Q: The target is an Lrp/AsnC family transcriptional regulator: MDKPMQKYLVLIKTRPGRGGEFWEDFQKIPDQPMNGVSIESSWSLYGYWDFLLLFQADSNENSLHFIGEVLRKVRGIAKTSTSPMTALKKFGKM

The starting minibinder is: MLEYADNASSEGAEALGLAVLEYALQRLEGSRDEETVEELVSLLKSMERILRQDPDLQKEARFLRKMARMVEEDPEAALQELRDFFNN

A: Every structure and binding outcome here comes from computation rather than experiment.

Q: In the first trial, how would you describe the impact of N7G on binding?

A: Negligible, most likely. The binder's loop residue Asn7 rests against target Trp43, and glycine, with no side chain, gives that up. A backbone hydrogen bond from binder Asn88 to target Lys89 also goes, so neither contact seems essential. The starting design stays.

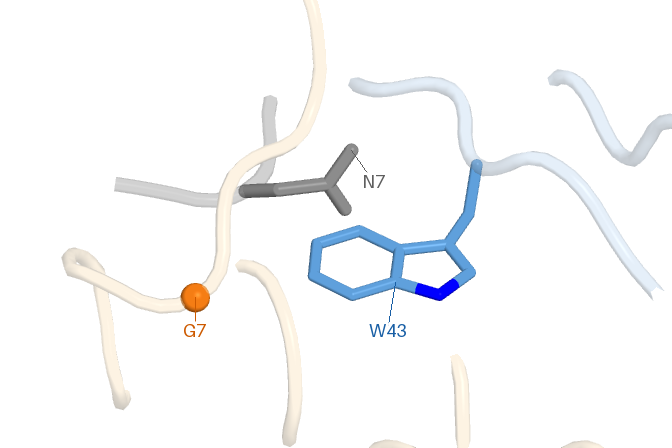
N7G near target Trp43, with the old binder laid onto the new pose; close-ups show old side chains in gray, new ones in orange and target residues in blue. These views use one predicted model apiece and draw its polar contacts as dashes; the text goes by what most predictions agree on, which may be fewer bonds.

Q: Is E22K harmful or helpful to the complex?

A: Very harmful, by prediction. Glu22, in the binder's first helix, lies against target Met85 and Ala87 and hydrogen-bonds to Thr86 and to the backbone of Thr86 and Ala87. Lysine keeps only the Met85 contact, probably because its amine cannot accept hydrogen bonds as a carboxylate does. Binder Gln26 also loses its bond to the backbone of target Pro84.

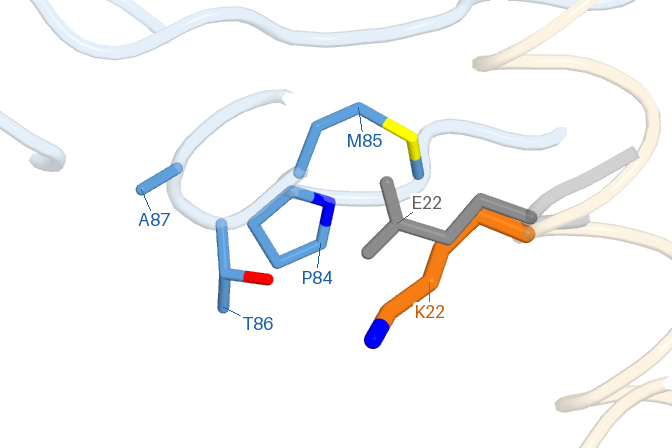
E22K with target Pro84, Met85, Thr86 and Ala87.

Q: Does binding survive E39L intact?

A: Yes, it is predicted to. Glu39, in the binder's second helix, touches target Tyr48 and Trp49 and hydrogen-bonds to the latter. Leucine keeps only Tyr48, but binder Tyr23 gains a hydrogen bond to target Ser81, which may compensate. The replacement is not kept.

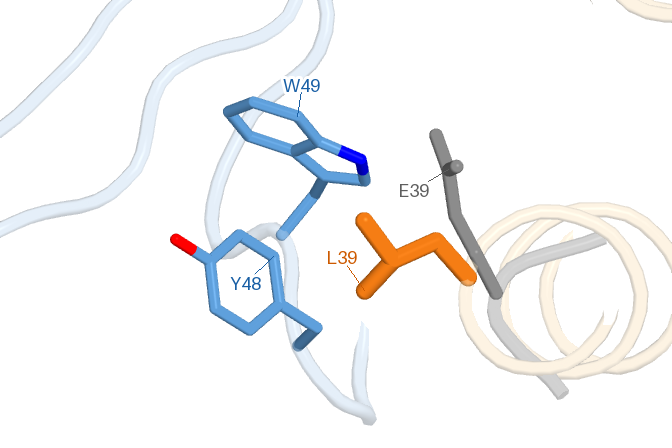
E39L with target Tyr48 and Trp49.

Q: Should E22M be considered a downgrade from the best design so far?

A: Yes, a large predicted downgrade. Methionine still reaches target Met85 but makes none of glutamate's hydrogen bonds, and binder Phe86 loses touch with target Ala87 and Lys89. Similar length is apparently not enough without the carboxylate.

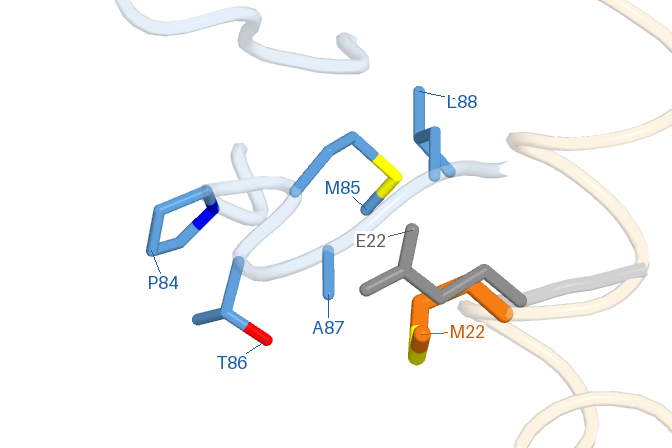
E22M with the target stretch from Pro84 to Leu88.

Q: How would binding shift if the binder took on Q26H?

A: It would likely weaken. Gln26, in the binder's first helix, hydrogen-bonds to the backbone of target Pro84, whereas histidine makes no lasting contact. Its stiffer ring may be unable to put a donor where the flexible amide does.

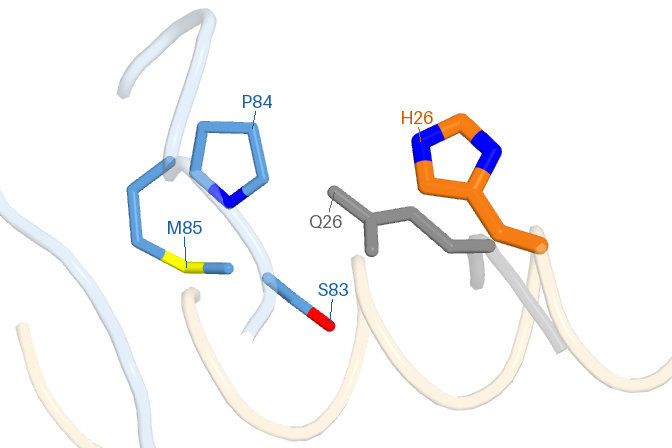
Q26H with target Ser83, Pro84 and Met85.

Q: What is the impact of L16E+G17F+L43W?

A: Strongly negative, most likely. In the binder's first helix, Leu16 nestles among target Ser41, Trp43, Leu52 and Leu54, and Gly17 grazes target Phe91. In its second, Leu43 meets target Leu11. The variant cannot be placed reliably, so its contacts are unknown. A charge in a greasy patch or crowding by the new rings could be responsible, but the trial cannot separate them.

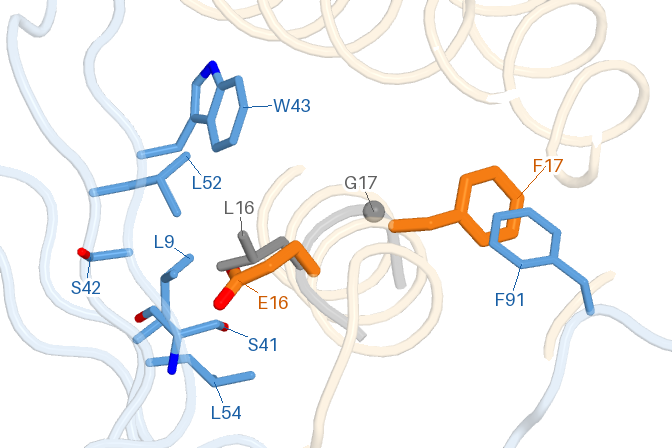
L16E+G17F laid onto the earlier design's pose, with target residues including Trp43, Leu52, Leu54 and Phe91.

Q: Does L2K+Y4R+E22A help or harm the complex?

A: It is expected to harm it greatly. In the binder's opening loop, position 2 trades target Phe26 for Trp23, and the previously unengaged position 4 also meets Trp23. Binder Ala22 makes none of glutamate's contacts, and the bond from binder Gln26 to target Pro84 disappears. Earlier trials make E22A the suspect, though it is not isolated here.

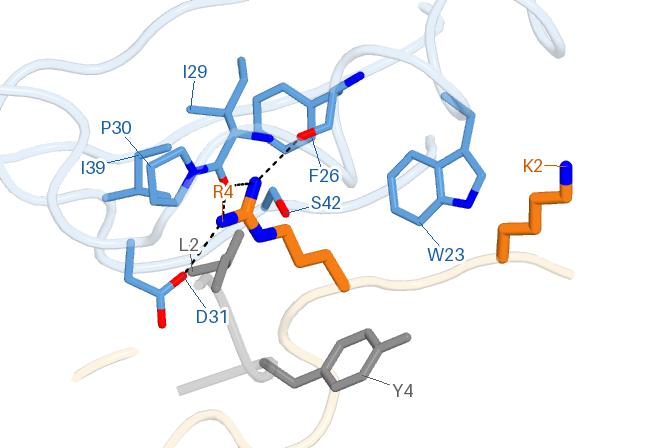
L2K+Y4R, with the old binder laid onto the new pose, near target residues including Trp23 and Phe26.

Q: Does binding come through L21Y+E22W+L43F intact?

A: No, it is predicted to weaken sharply. Binder Leu21 and Leu43 originally touch target Phe91 and Leu11, respectively. All three positions become aromatic, and no dependable arrangement of the complex emerges. Losing the binder's Glu22 hydrogen bonds is a plausible cause, but added bulk may contribute.

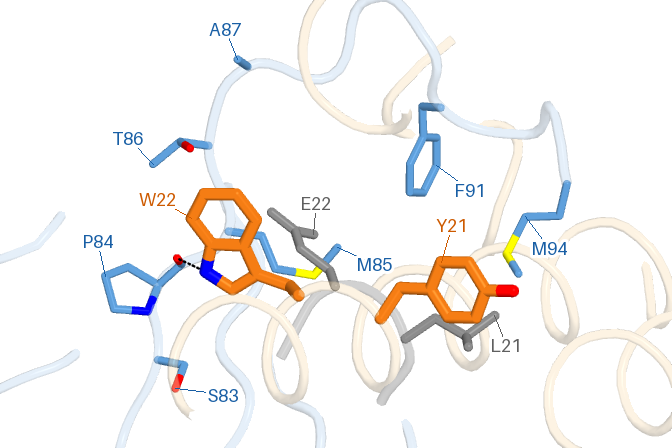
L21Y+E22W with target Ser83 through Ala87, Phe91 and Met94.

Q: Would R49Q count as a downgrade?

A: No, it is modelled as essentially a lateral move. Arg49, in the binder's second helix, leans on target Tyr46. Glutamine keeps that contact and adds a hydrogen bond to it, without evident benefit.

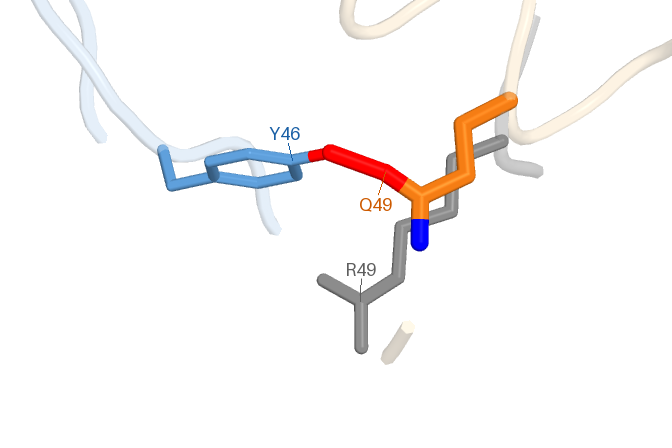
R49Q with target Tyr46.

Q: And how would binding shift with R49K?

A: It would probably not shift. Lysine keeps the charge but lets go of target Tyr46, while the binder's opening loop gains contacts with target Trp43 and Ser44. Together, these two trials suggest that arginine is dispensable here. The starting design remains the best design so far.

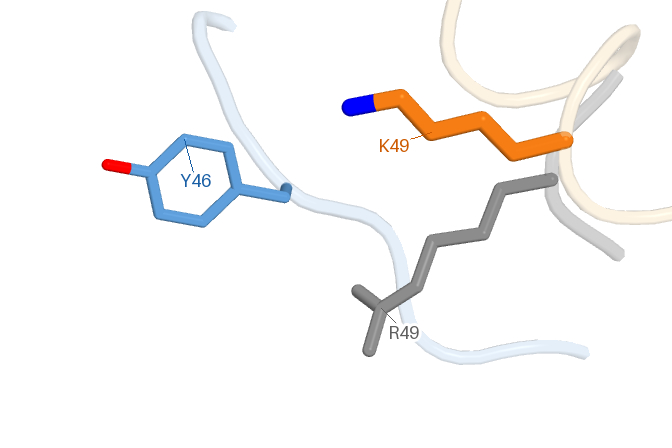
R49K with target Tyr46.

Q: How would you describe the effect of D54F?

A: Positive, most likely. Asp54, in the loop after the binder's second helix, has no stable contact with the target, whereas phenylalanine settles against target Trp43. A nonpolar ring plausibly suits that broad indole better than a small charged group does. D54F is carried forward.

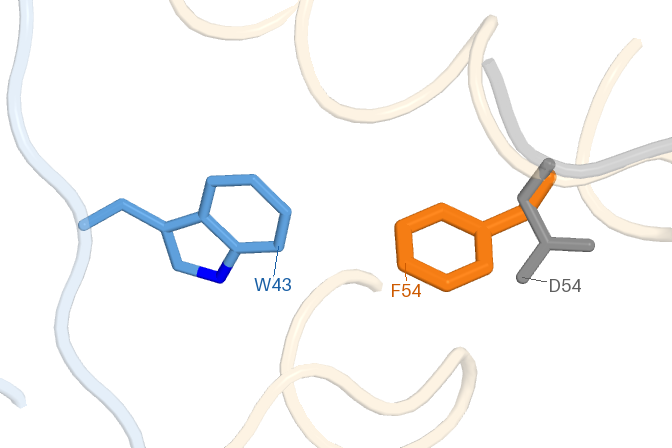
D54F with target Trp43.

Q: On that design, is F54Y helpful or harmful?

A: Harmful, according to the prediction. Tyrosine still lies against target Trp43, so the contacts do not explain the drop. Its hydroxyl may be costly to shield from water. The binder keeps Phe54.

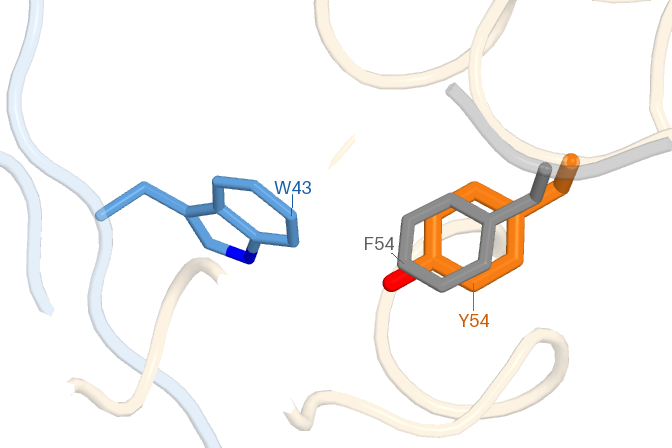
F54Y with target Trp43.

Q: Does binding survive D6R?

A: Yes, and it is predicted to improve. Asp6, in the binder's opening loop, sits near the like charge of target Asp31. Arginine forms a salt bridge with Asp31, hydrogen-bonds to the backbone of target Phe26 and Ile29, and lies along Phe26 and Ile39. Its own backbone pairs with that of target Ser42.

Nearby, binder Glu3 and Asn7 gain hydrogen bonds to target Trp43 and the Glu40 backbone, respectively. Turning repulsion into attraction seems to anchor the loop, and D6R joins D54F in the best design so far.

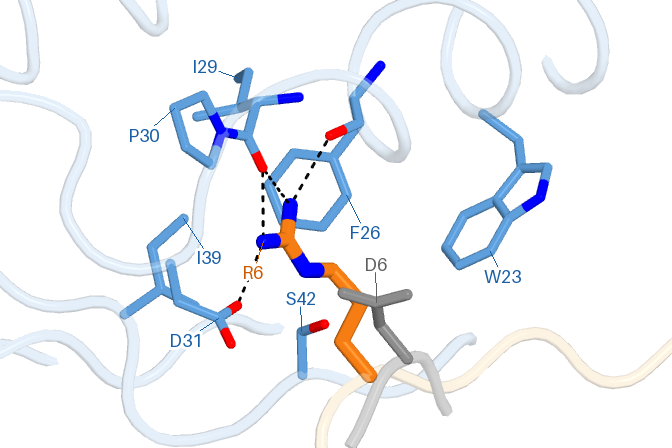
D6R with target residues including Phe26, Ile29, Asp31, Ile39 and Ser42.

Q: Is L2I a step down from that design?

A: No, a sideways step in predicted binding. Binder Leu2 now only brushes target Ser44 and Tyr46, and isoleucine makes no persistent contact, so there seems little to lose. Leucine stays.

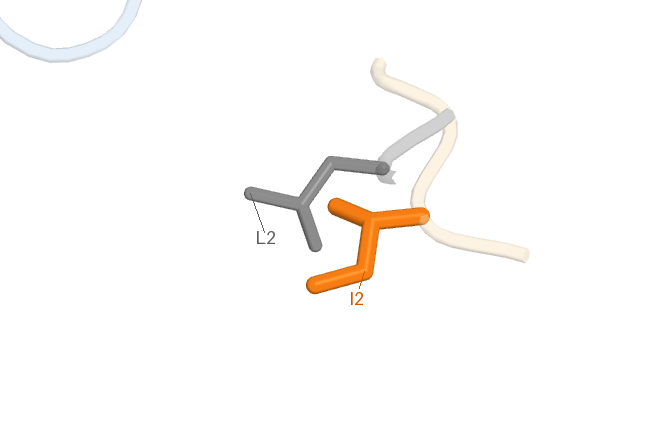
L2I, with no target residue close enough to be drawn.

Q: How would binding change with E60H?

A: It would probably stay level. Glu60, in the binder's third helix, touches target Phe91 and Met94, and histidine keeps only Phe91. Neither the negative charge nor this Met94 contact appears important. The replacement is not adopted.

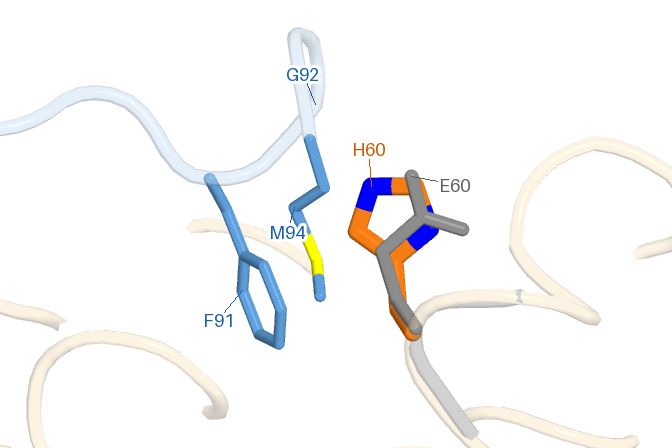
E60H with target Phe91, Gly92 and Met94.

Q: What impact does M1N+L16A+E60Q have?

A: A positive one, most likely. At the binder's tip, Asn1 drops methionine's contact with target Tyr46. Binder Ala16 keeps target Trp43 but gives up Ser41, Ser42, Leu52 and Leu54, while binder Gln60 keeps target Phe91 and loses Met94.

The binder's opening loop also changes its grip. Leu2 meets target Trp43 and Arg6 adds a backbone hydrogen bond to target Ser42, while binder Glu3 and Tyr4 lose hydrogen bonds. A smaller residue at 16 might let the loop settle, but the contacts give no clear explanation, and no single replacement can take the credit. All three are carried forward.

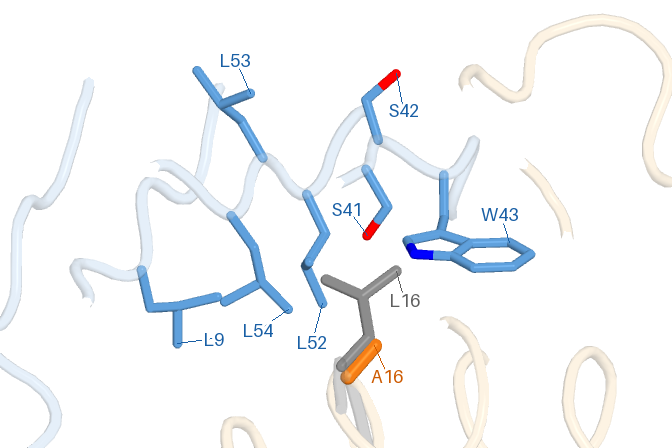
L16A with target residues including Ser41, Ser42, Trp43, Leu52 and Leu54.

Q: Is K59H harmful or helpful?

A: Neither; it is predicted to be roughly neutral. Lys59, in the binder's third helix, rests on target Met94 and hydrogen-bonds to its backbone. Histidine loses both interactions, which suggests that holding the target's last residue adds little. Lysine is retained.

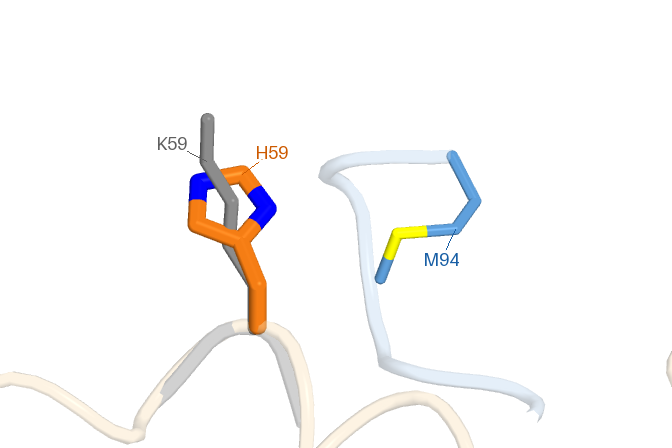
K59H with target Met94.

Q: Which design is best overall?

A: The one carrying M1N+D6R+L16A+D54F+E60Q. It is predicted to bind far better than the start, and its interface is modelled with confidence.

Its sequence is: NLEYARNASSEGAEAAGLAVLEYALQRLEGSRDEETVEELVSLLKSMERILRQFPDLQKQARFLRKMARMVEEDPEAALQELRDFFNN

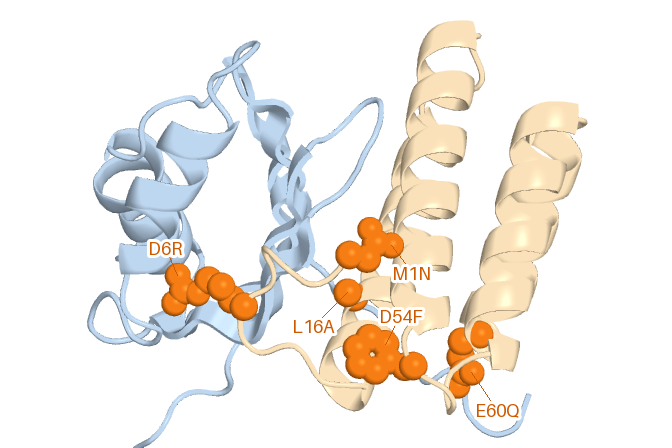
The whole final complex, with the target in pale blue, the binder in pale orange and side chains that differ from the start as orange spheres.

Q: What does this target want from a binder?

A: The predictions favor glutamate at binder position 22 and glutamine at 26, hydrogen-bonding to the target loop from Pro84 to Ala87. They also favor arginine at 6, reaching target Asp31 and the nearby backbone, and phenylalanine at 54 against target Trp43. Alanine at 16 is favored in company with Asn1 and Gln60. Binder Leu18, Leu21 and Phe85 cover target Phe91, though no trial isolates their contribution.

Binder positions 2, 7, 39, 49, 59 and 60 tolerate the single replacements tried. The predictions argue against giving up the carboxylate at 22, and against histidine at 26, aspartate at 6, and aspartate or tyrosine at 54. They also disfavor combining a negative charge at 16 with large rings at 17 and 43.